# Binder design against the S-Ena type endospore appendage

The target was the S-Ena type endospore appendage from Chengkuizengella.

Target sequence: MSCYSSKSDVCCPISCAGIKLFPTQLILIKRCTPIRHACDNVEFNIFQTTLSPTSTELPKGFITVMNNSTECFMTVNVTENGNLPVPYQNIPPGGSITIEVNDLVSVDIVCNDGNDMPVAGAFCEGTFEADLQYSITK

Starting minibinder sequence: SPRYYALYTNENGRRILEILRTYTDEVLYRIDLNKVDYDKVEIVFESEGDDHSVTLYIDGVEIFRV

Predicted starting complex, target first:
Amino acid sequence: MSCYSSKSDVCCPISCAGIKLFPTQLILIKRCTPIRHACDNVEFNIFQTTLSPTSTELPKGFITVMNNSTECFMTVNVTENGNLPVPYQNIPPGGSITIEVNDLVSVDIVCNDGNDMPVAGAFCEGTFEADLQYSITK
Amino acid sequence: SPRYYALYTNENGRRILEILRTYTDEVLYRIDLNKVDYDKVEIVFESEGDDHSVTLYIDGVEIFRV
């Protein structure tokens, strides 16, 4: 289910309700999290794994960041195991990006005017969606 | 094997959809959605082992695949 929230009330992903106790489990997590942060050129986190950054059970799948801001550009920094963060720079107001991820560790956002400067009094707004698969062994 | 991402922009009513290669940012396909008469645009990411692909469909018709 794609979350399309015009309300601060959260486009909620499908929760992880299907966990079964088998020797190996495959868990699909769908998440939709609203983004609202000052457009201040300061990085903030929107996804962080609870697993070790070197775990072999880190999730894979797809993430989407929608920039619903009126004035703010978003840069999306994606960190996967064994890699430096990969920036997807300057997503303009009204834009969106969908990224395939492997071994996802974190997703962080920077919001600014597109030239690494804050936009005083403005907020960057949007949606983070993730469709992630976890593999859990007994 | 290379992986990919998709970028949608809407700047002053110019609606551009691009498919790019991760790490290099090479634009593999670019389409101006204002020049296409469509009801639905879909991008499908698939992976099998180390093989990755992205397919663009417009109204169910495959337009581009990498």

All structures and binding outcomes here were computed, and none was checked by experiment.

## The binder's loops and first strand

Step 1 was the binder swap Tyr38Arg, predicted to give a better binder than the starting design. Neither side chain made steady contact with the target from this loop position. The binder settled into a shifted pose, but no direct contact explained the gain. Arg38 was carried forward.

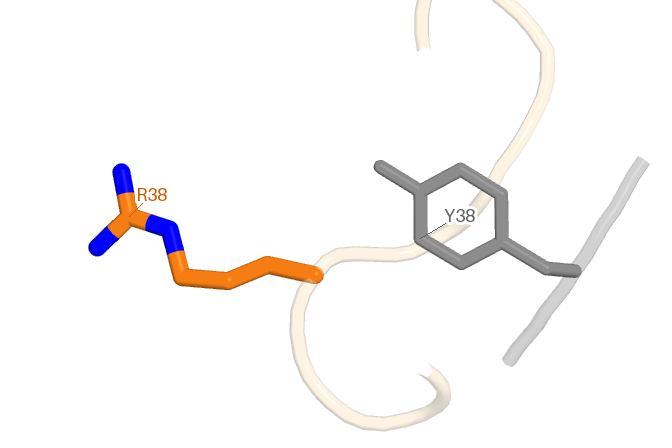
Tyr38Arg, with the old binder laid onto the new pose, the old side chain gray and the new one orange; target residues, blue in close-ups, are too distant to appear here. In every panel, a dashed line is a polar contact in that particular model; the text counts only contacts that most of the models share.

In step 2, Tyr8Ala and Phe45Tyr made the modelled binding worse than that of the best design so far. Position 8, in the binder's first strand, kept its backbone hydrogen bond with target Ser96, a bond that needs no side chain. In the fourth strand, Phe45 had rested against target Thr98 and Glu100, whereas Tyr45 lay against target Phe62. The pose moved, and binder Arg3 lost its hydrogen bond to the backbone of target Glu100. Either swap could have been responsible, and both were dropped.

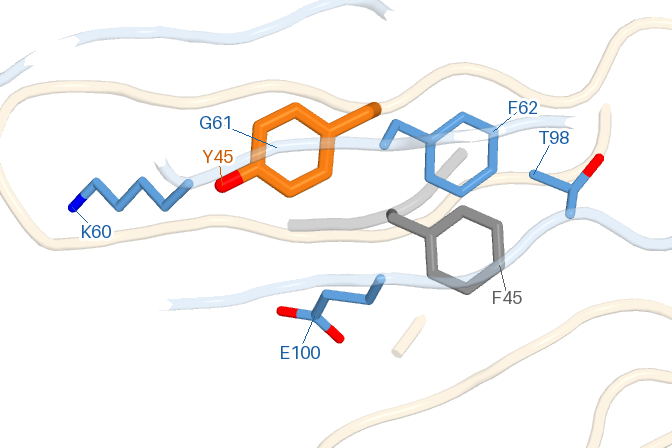
Phe45Tyr, with target Phe62, Thr98 and Glu100.

Step 3 combined Tyr5Phe, Tyr23Arg and His52Leu, and predicted binding was far looser. Binder Tyr5 had lain against target Tyr88, Ile97 and Ile99, and the binder's loop residue Tyr23 against target Val86. His52, in the fifth strand, had both touched and hydrogen-bonded to target Glu100, a bond that leucine's side chain cannot make. The variant could not be placed reliably on the target, so the damage could not be traced to one swap. None was kept.

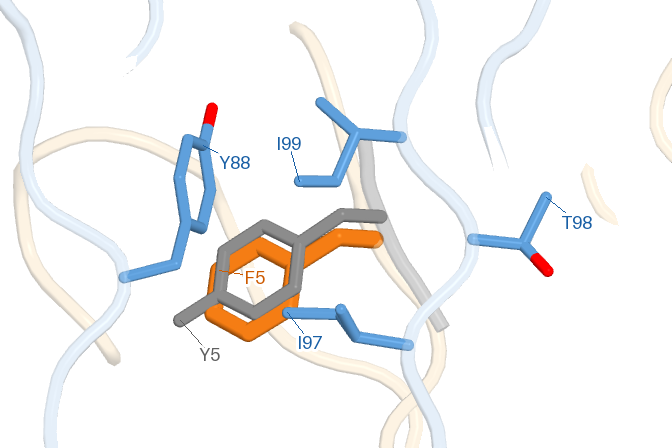
Tyr5Phe, with target Tyr88, Ile97, Thr98 and Ile99.

What Leu7Phe and Tyr23Arg produced in step 4 was weaker predicted binding. In the first strand, Leu7 had touched target Ile91 and Ile97, and the larger Phe7 also reached target Pro92. Binder Arg23 gave up the tyrosine's contact with target Val86 and only grazed target Asn83. As the binder shifted, its Arg3 again lost the bond to the backbone of target Glu100. The pair was set aside.

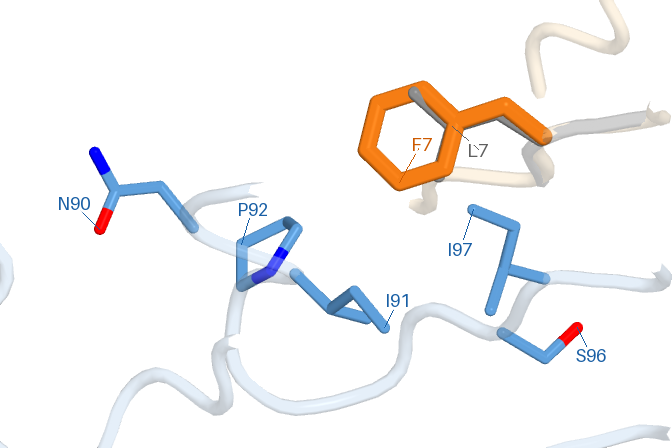
Leu7Phe, with target Ile91, Pro92 and Ile97.

Step 5 modified the binder through Arg3Ser, Glu11Met and Phe45Ile, and its computed affinity fell steeply. At one end of the first strand, Arg3 had formed a salt bridge with target Glu80 and a hydrogen bond to the backbone of target Glu100. At the other, Glu11 had leaned on target Pro92, while binder Phe45 had covered target Thr98 and Glu100. No dependable pose emerged. Serine lacks arginine's reach and charge, which may have mattered, but the swaps were tested together and discarded together.

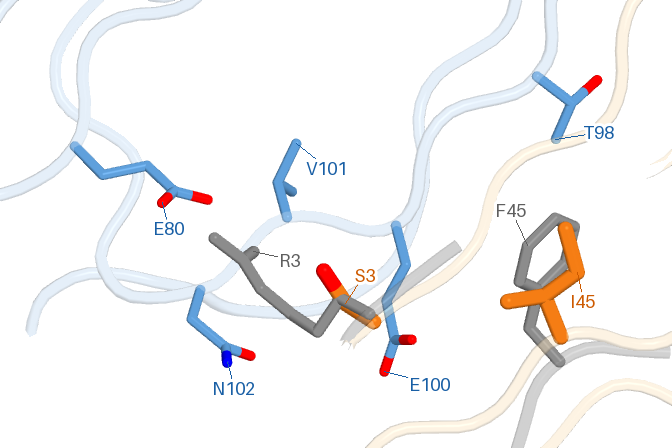
Phe45Ile and Arg3Ser laid onto the earlier design's pose, with target Glu80, Thr98, Glu100, Val101 and Asn102.

Step 6 was Leu7Phe alone, predicted to give a worse binder. As in step 4, the ring kept leucine's contacts with target Ile91 and Ile97 and added target Pro92, and the pose changed. Touching more of the target was thus no guarantee of improvement. The bulky ring probably fitted this hydrophobic spot less comfortably than leucine, which stayed.

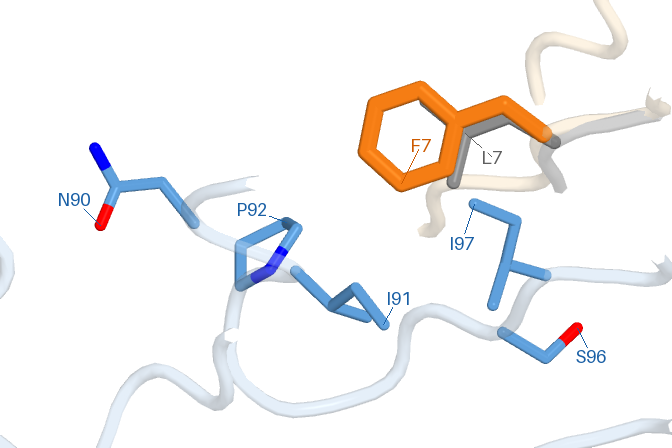
Leu7Phe, with the old binder laid onto the new pose, beside target Ile91, Pro92 and Ile97.

In step 7, Tyr5Glu made the modelled binding far worse. The binder's tyrosine had sat on the patch formed by target Tyr88, Ile97 and Ile99, and with glutamate there was no convincing placement of the binder. The likely cause was the loss of an aromatic ring, along with the cost of pressing a charge against a largely nonpolar surface. Tyr5 was retained.

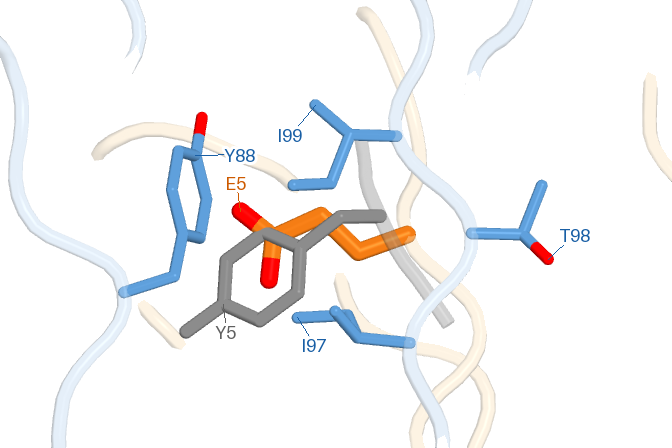
Tyr5Glu, with target Tyr88, Ile97, Thr98 and Ile99.

## Around target Glu80, Tyr88 and Glu100

Step 8 paired Arg3Met with Thr22Arg, and predicted binding was tighter than for the best design so far. Binder Met3 gave up arginine's polar bonds and lay along target Glu100, Val101 and Asn102. In a binder loop, Thr22 had only brushed target Tyr88. Arg22 took over both the salt bridge with target Glu80 and the bond to the backbone of target Glu100, and it also hydrogen-bonded to target Tyr88 and rested on target Ile99.

In the adjusted pose, binder Tyr4 gained a backbone hydrogen bond with target Glu100, and binder Tyr23 gained a hydrogen bond to target Glu80, although binder Leu7 left target Ile91. Arginine seemed better placed at position 22, where both its charged tip and its nonpolar stem found partners, but neither swap was tried alone. Both were carried forward.

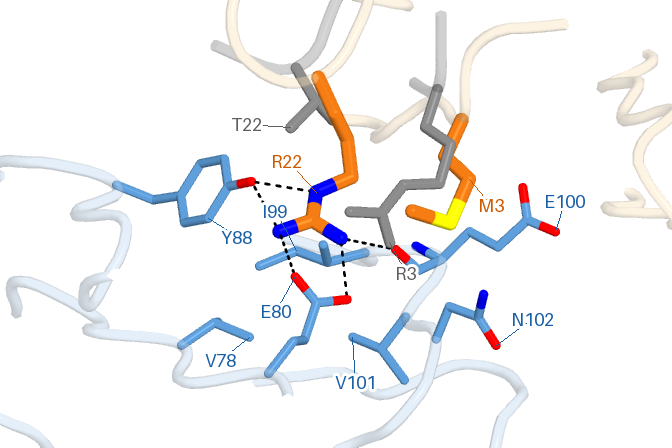
Arg3Met and Thr22Arg, with target Glu80, Tyr88, Ile99, Glu100, Val101 and Asn102.

What Asp51Ser produced in step 9 was essentially unaltered predicted binding. This fifth-strand position had no lasting contact with the target in either form. Elsewhere, binder Tyr8 picked up target Gly95 and binder Met3 lost target Val101, with no evident net effect. The swap was not adopted.

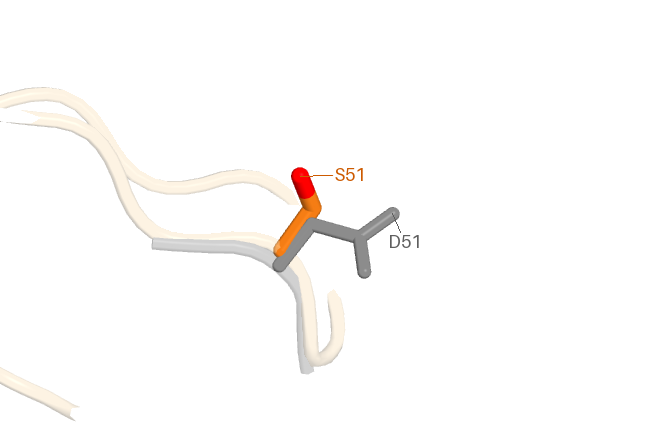
Asp51Ser, with no target residue near enough to be drawn.

Step 10 changed the first strand through Met3Arg, Tyr4Phe and Tyr5Arg, and computed affinity dropped sharply. Binder Arg3 touched target Glu100 and Asn102 but lost methionine's contact with Val101, and it did not recover its old salt bridge. Binder Phe4 kept the backbone bond with target Glu100. Binder Arg5 still met target Tyr88 and Ile99, but no longer Ile97.

New hydrogen bonds from binder Arg22 to target Tyr88 and from binder Ser47 to target Glu100 did not compensate. A charge at position 5 was a plausible culprit given step 7, though it was not isolated here. All three swaps were dropped.

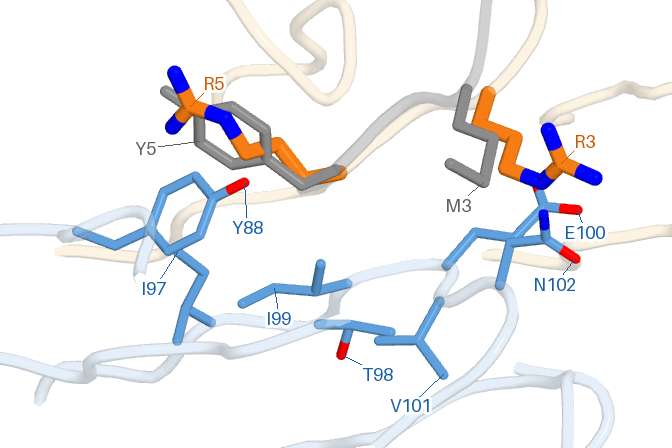
Tyr5Arg and Met3Arg, with target Tyr88, Ile97, Ile99, Glu100, Val101 and Asn102.

Step 11 was Tyr5Phe alone, predicted to be a neutral change. Phenylalanine covered target Tyr88, Ile97 and Ile99 as tyrosine had, and binder Tyr8 gained a contact with target Gly95. The ring therefore appeared to matter more than its hydroxyl. This also cast suspicion on the other swaps of step 3, although those were made on an earlier design. The best design so far kept Tyr5.

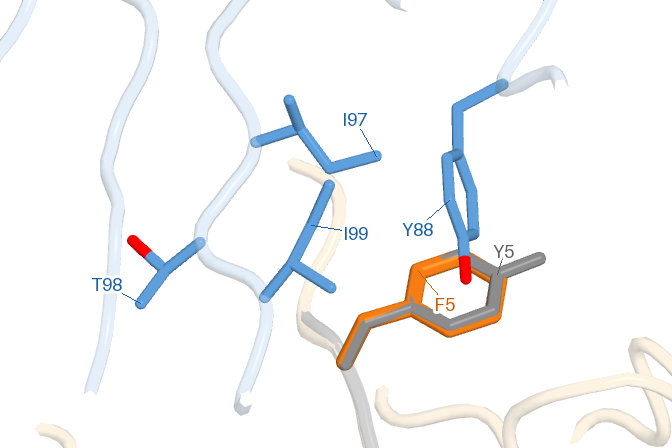
Tyr5Phe beside target Tyr88, Ile97, Thr98 and Ile99.

In step 12, Arg22Ala made the modelled binding much worse. Alanine's methyl group could not replace the arginine's links to target Glu80, Tyr88, Ile99 and Glu100, and the binder had no reliable pose. Earlier designs had managed with a small threonine here, but they had Arg3 to engage target Glu80 and the Glu100 backbone. This site apparently needed an arginine from one position or the other. Arg22 stayed.

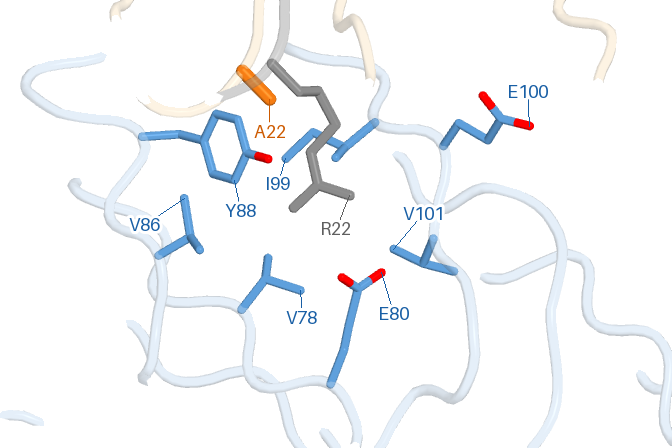
Arg22Ala, with target Glu80, Val86, Tyr88, Ile99 and Glu100.

Step 13 introduced Tyr4Thr and Ala6Thr, and predicted binding was much looser. Binder Tyr4 and Ala6 had paired backbone to backbone with target Glu100 and Thr98, respectively. Threonine can make the same bonds and generally suits strands, yet the variant found no trustworthy position on the target. Crowding at position 6 or the missing ring at position 4 might have disturbed the strand, but the contacts did not settle this. Neither swap was kept.

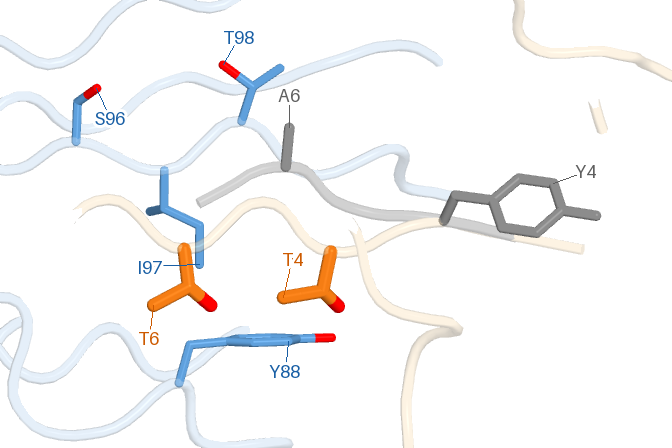
Tyr4Thr and Ala6Thr laid onto the earlier design's pose, with target Tyr88, Ser96, Ile97 and Thr98.

## The rim of the interface and beyond

What Tyr23Gly, Asp25Asn and Lys35Asp produced in step 14 was tighter predicted binding. All three lay in binder loops. Gly23 gave up the tyrosine's hydrogen bond to target Glu80 and its contact with target Val86, while positions 25 and 35 had no steady partner on the target before or after. The pose shifted, but the contacts did not account for the improvement, and altered loop flexibility or charge was only a possibility. All three swaps were carried forward.

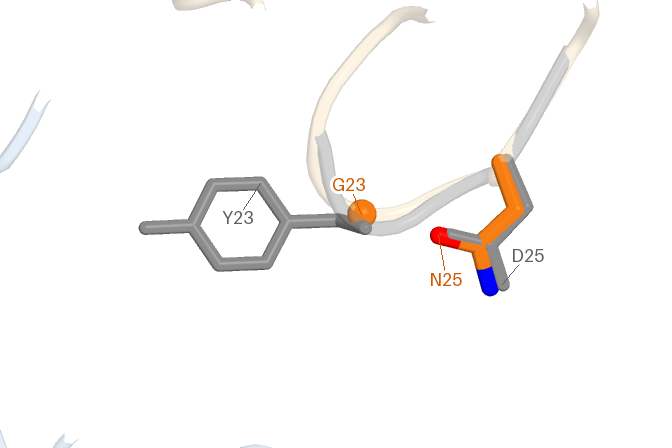
Tyr23Gly and Asp25Asn, with the old binder laid onto the new pose and no target residue close enough to show.

Step 15 altered the binder through Arg38Phe and Ser47Asp, and its expected affinity fell a long way. By then, the loop residue Arg38 was skimming target Lys7, Ser8 and Asp9, and Ser47, in the fourth strand, lightly touched target Glu100. The variant could not be positioned with any certainty. Binder Asp47 may have repelled target Glu100, and Phe38 removed a positive charge near target Asp9, but the effects were not separated. Both swaps were discarded.

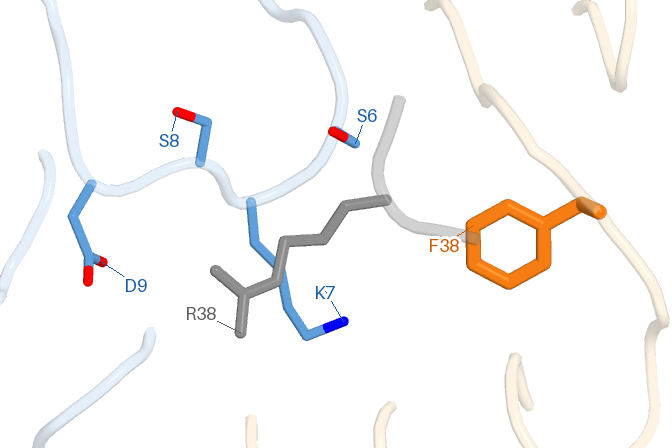
Arg38Phe laid onto the earlier design's pose, with target Ser6, Lys7, Ser8 and Asp9.

Step 16 was Glu11Arg with Asn12Gly and Leu20Lys, predicted to be about neutral. The pose moved, but binder Arg11 leaned on target Pro92 as glutamate had, suggesting that this contact relied more on the side chain's stem than on its charge. Binder position 12, in a loop, and position 20, in the second strand, made no steady target contact in either design. The swaps were not adopted.

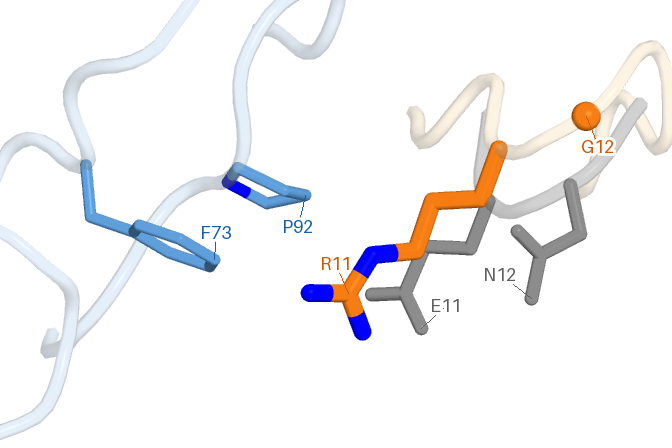
Glu11Arg and Asn12Gly, with target Phe73 and Pro92.

In step 17, Asn12Gly and Asp51Ser made the modelled binding worse. Neither position held on to the target before or after, yet the binder shifted, its Met3 losing target Val101 and its Glu11 losing target Pro92. Each swap had appeared earlier in a neutral step, so the cost was probably indirect and dependent on the surrounding sequence. The best design so far was unchanged.

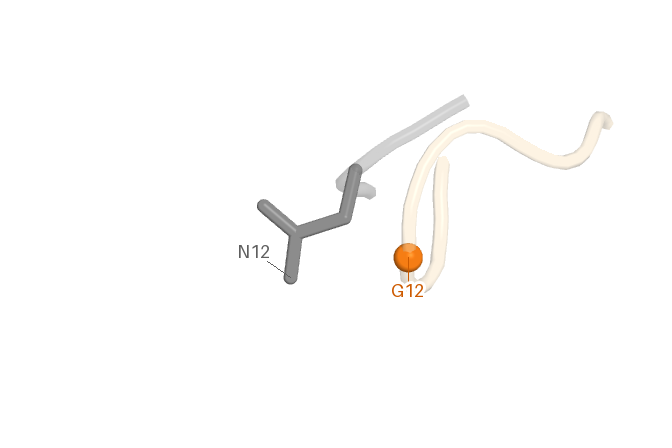
Asn12Gly, with no target residue near enough to appear.

Step 18 joined Glu42Asn to Asp51Ser, and predicted binding was looser than for the best design so far. These positions, in the binder's fourth and fifth strands, lacked steady target contacts in both designs. The pose moved, and once more binder Met3 came away from target Val101 and binder Glu11 from target Pro92. Asp51Ser was common to steps 17 and 18, but it was never tried alone on this version of the binder, so its part remained uncertain. Neither swap was kept.

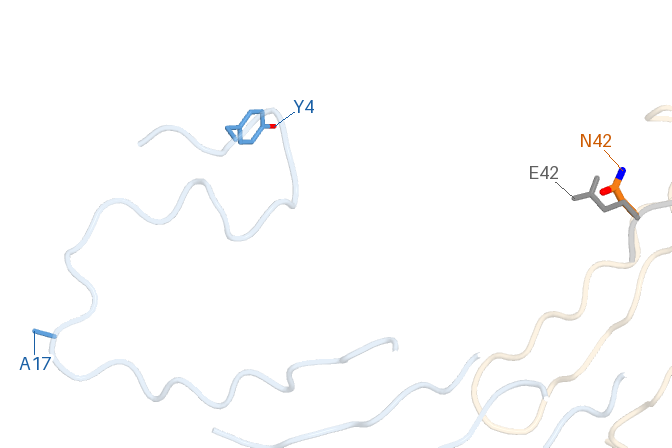
Glu42Asn, with target Tyr4 and Ala17.

## The whole interface

The best design overall came from step 14 and carried Arg3Met, Thr22Arg, Tyr23Gly, Asp25Asn, Lys35Asp and Tyr38Arg. It was predicted to bind far better than the starting design, and its interface was modelled with confidence.

Final binder sequence: SPMYYALYTNENGRRILEILRRGTNEVLYRIDLNDVDRDKVEIVFESEGDDHSVTLYIDGVEIFRV

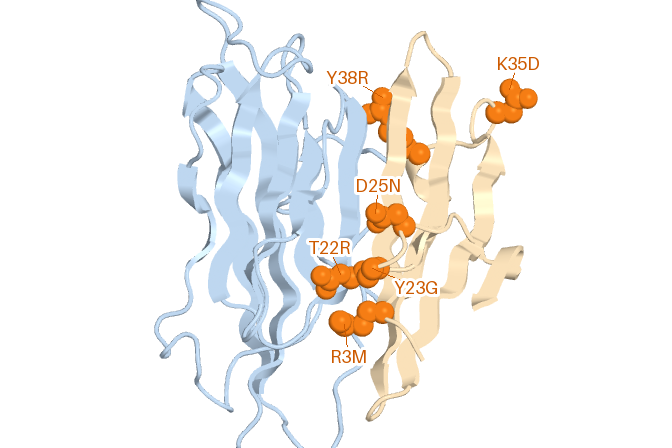
The whole final complex, with the target pale blue, the binder pale orange and the side chains that differ from the start as orange spheres.

The predictions favored a binder strand paired with the target's strand, with backbone hydrogen bonds from binder positions 4, 6 and 8 to target Glu100, Thr98 and Ser96. Along it, they favored an aromatic ring at position 5, either tyrosine or phenylalanine, over target Tyr88, Ile97 and Ile99, and leucine at position 7 against target Ile97. They also favored an arginine reaching target Glu80 and the Glu100 backbone, best supplied from position 22 with methionine at position 3. Binder Phe45 and His52 around target Glu100, and binder Thr9 and Glu11 on target Pro92, completed the interface, though none of these was varied alone.

The predictions argued against glutamate at position 5, phenylalanine at position 7 and trimming Arg22 to alanine. On the less certain evidence of combined swaps, they also disfavored arginine at position 5, threonines at positions 4 and 6, and aspartate at position 47 beside target Glu100. Swaps at positions with no steady target contact moved predicted binding in both directions, so those positions could not be assumed free to change.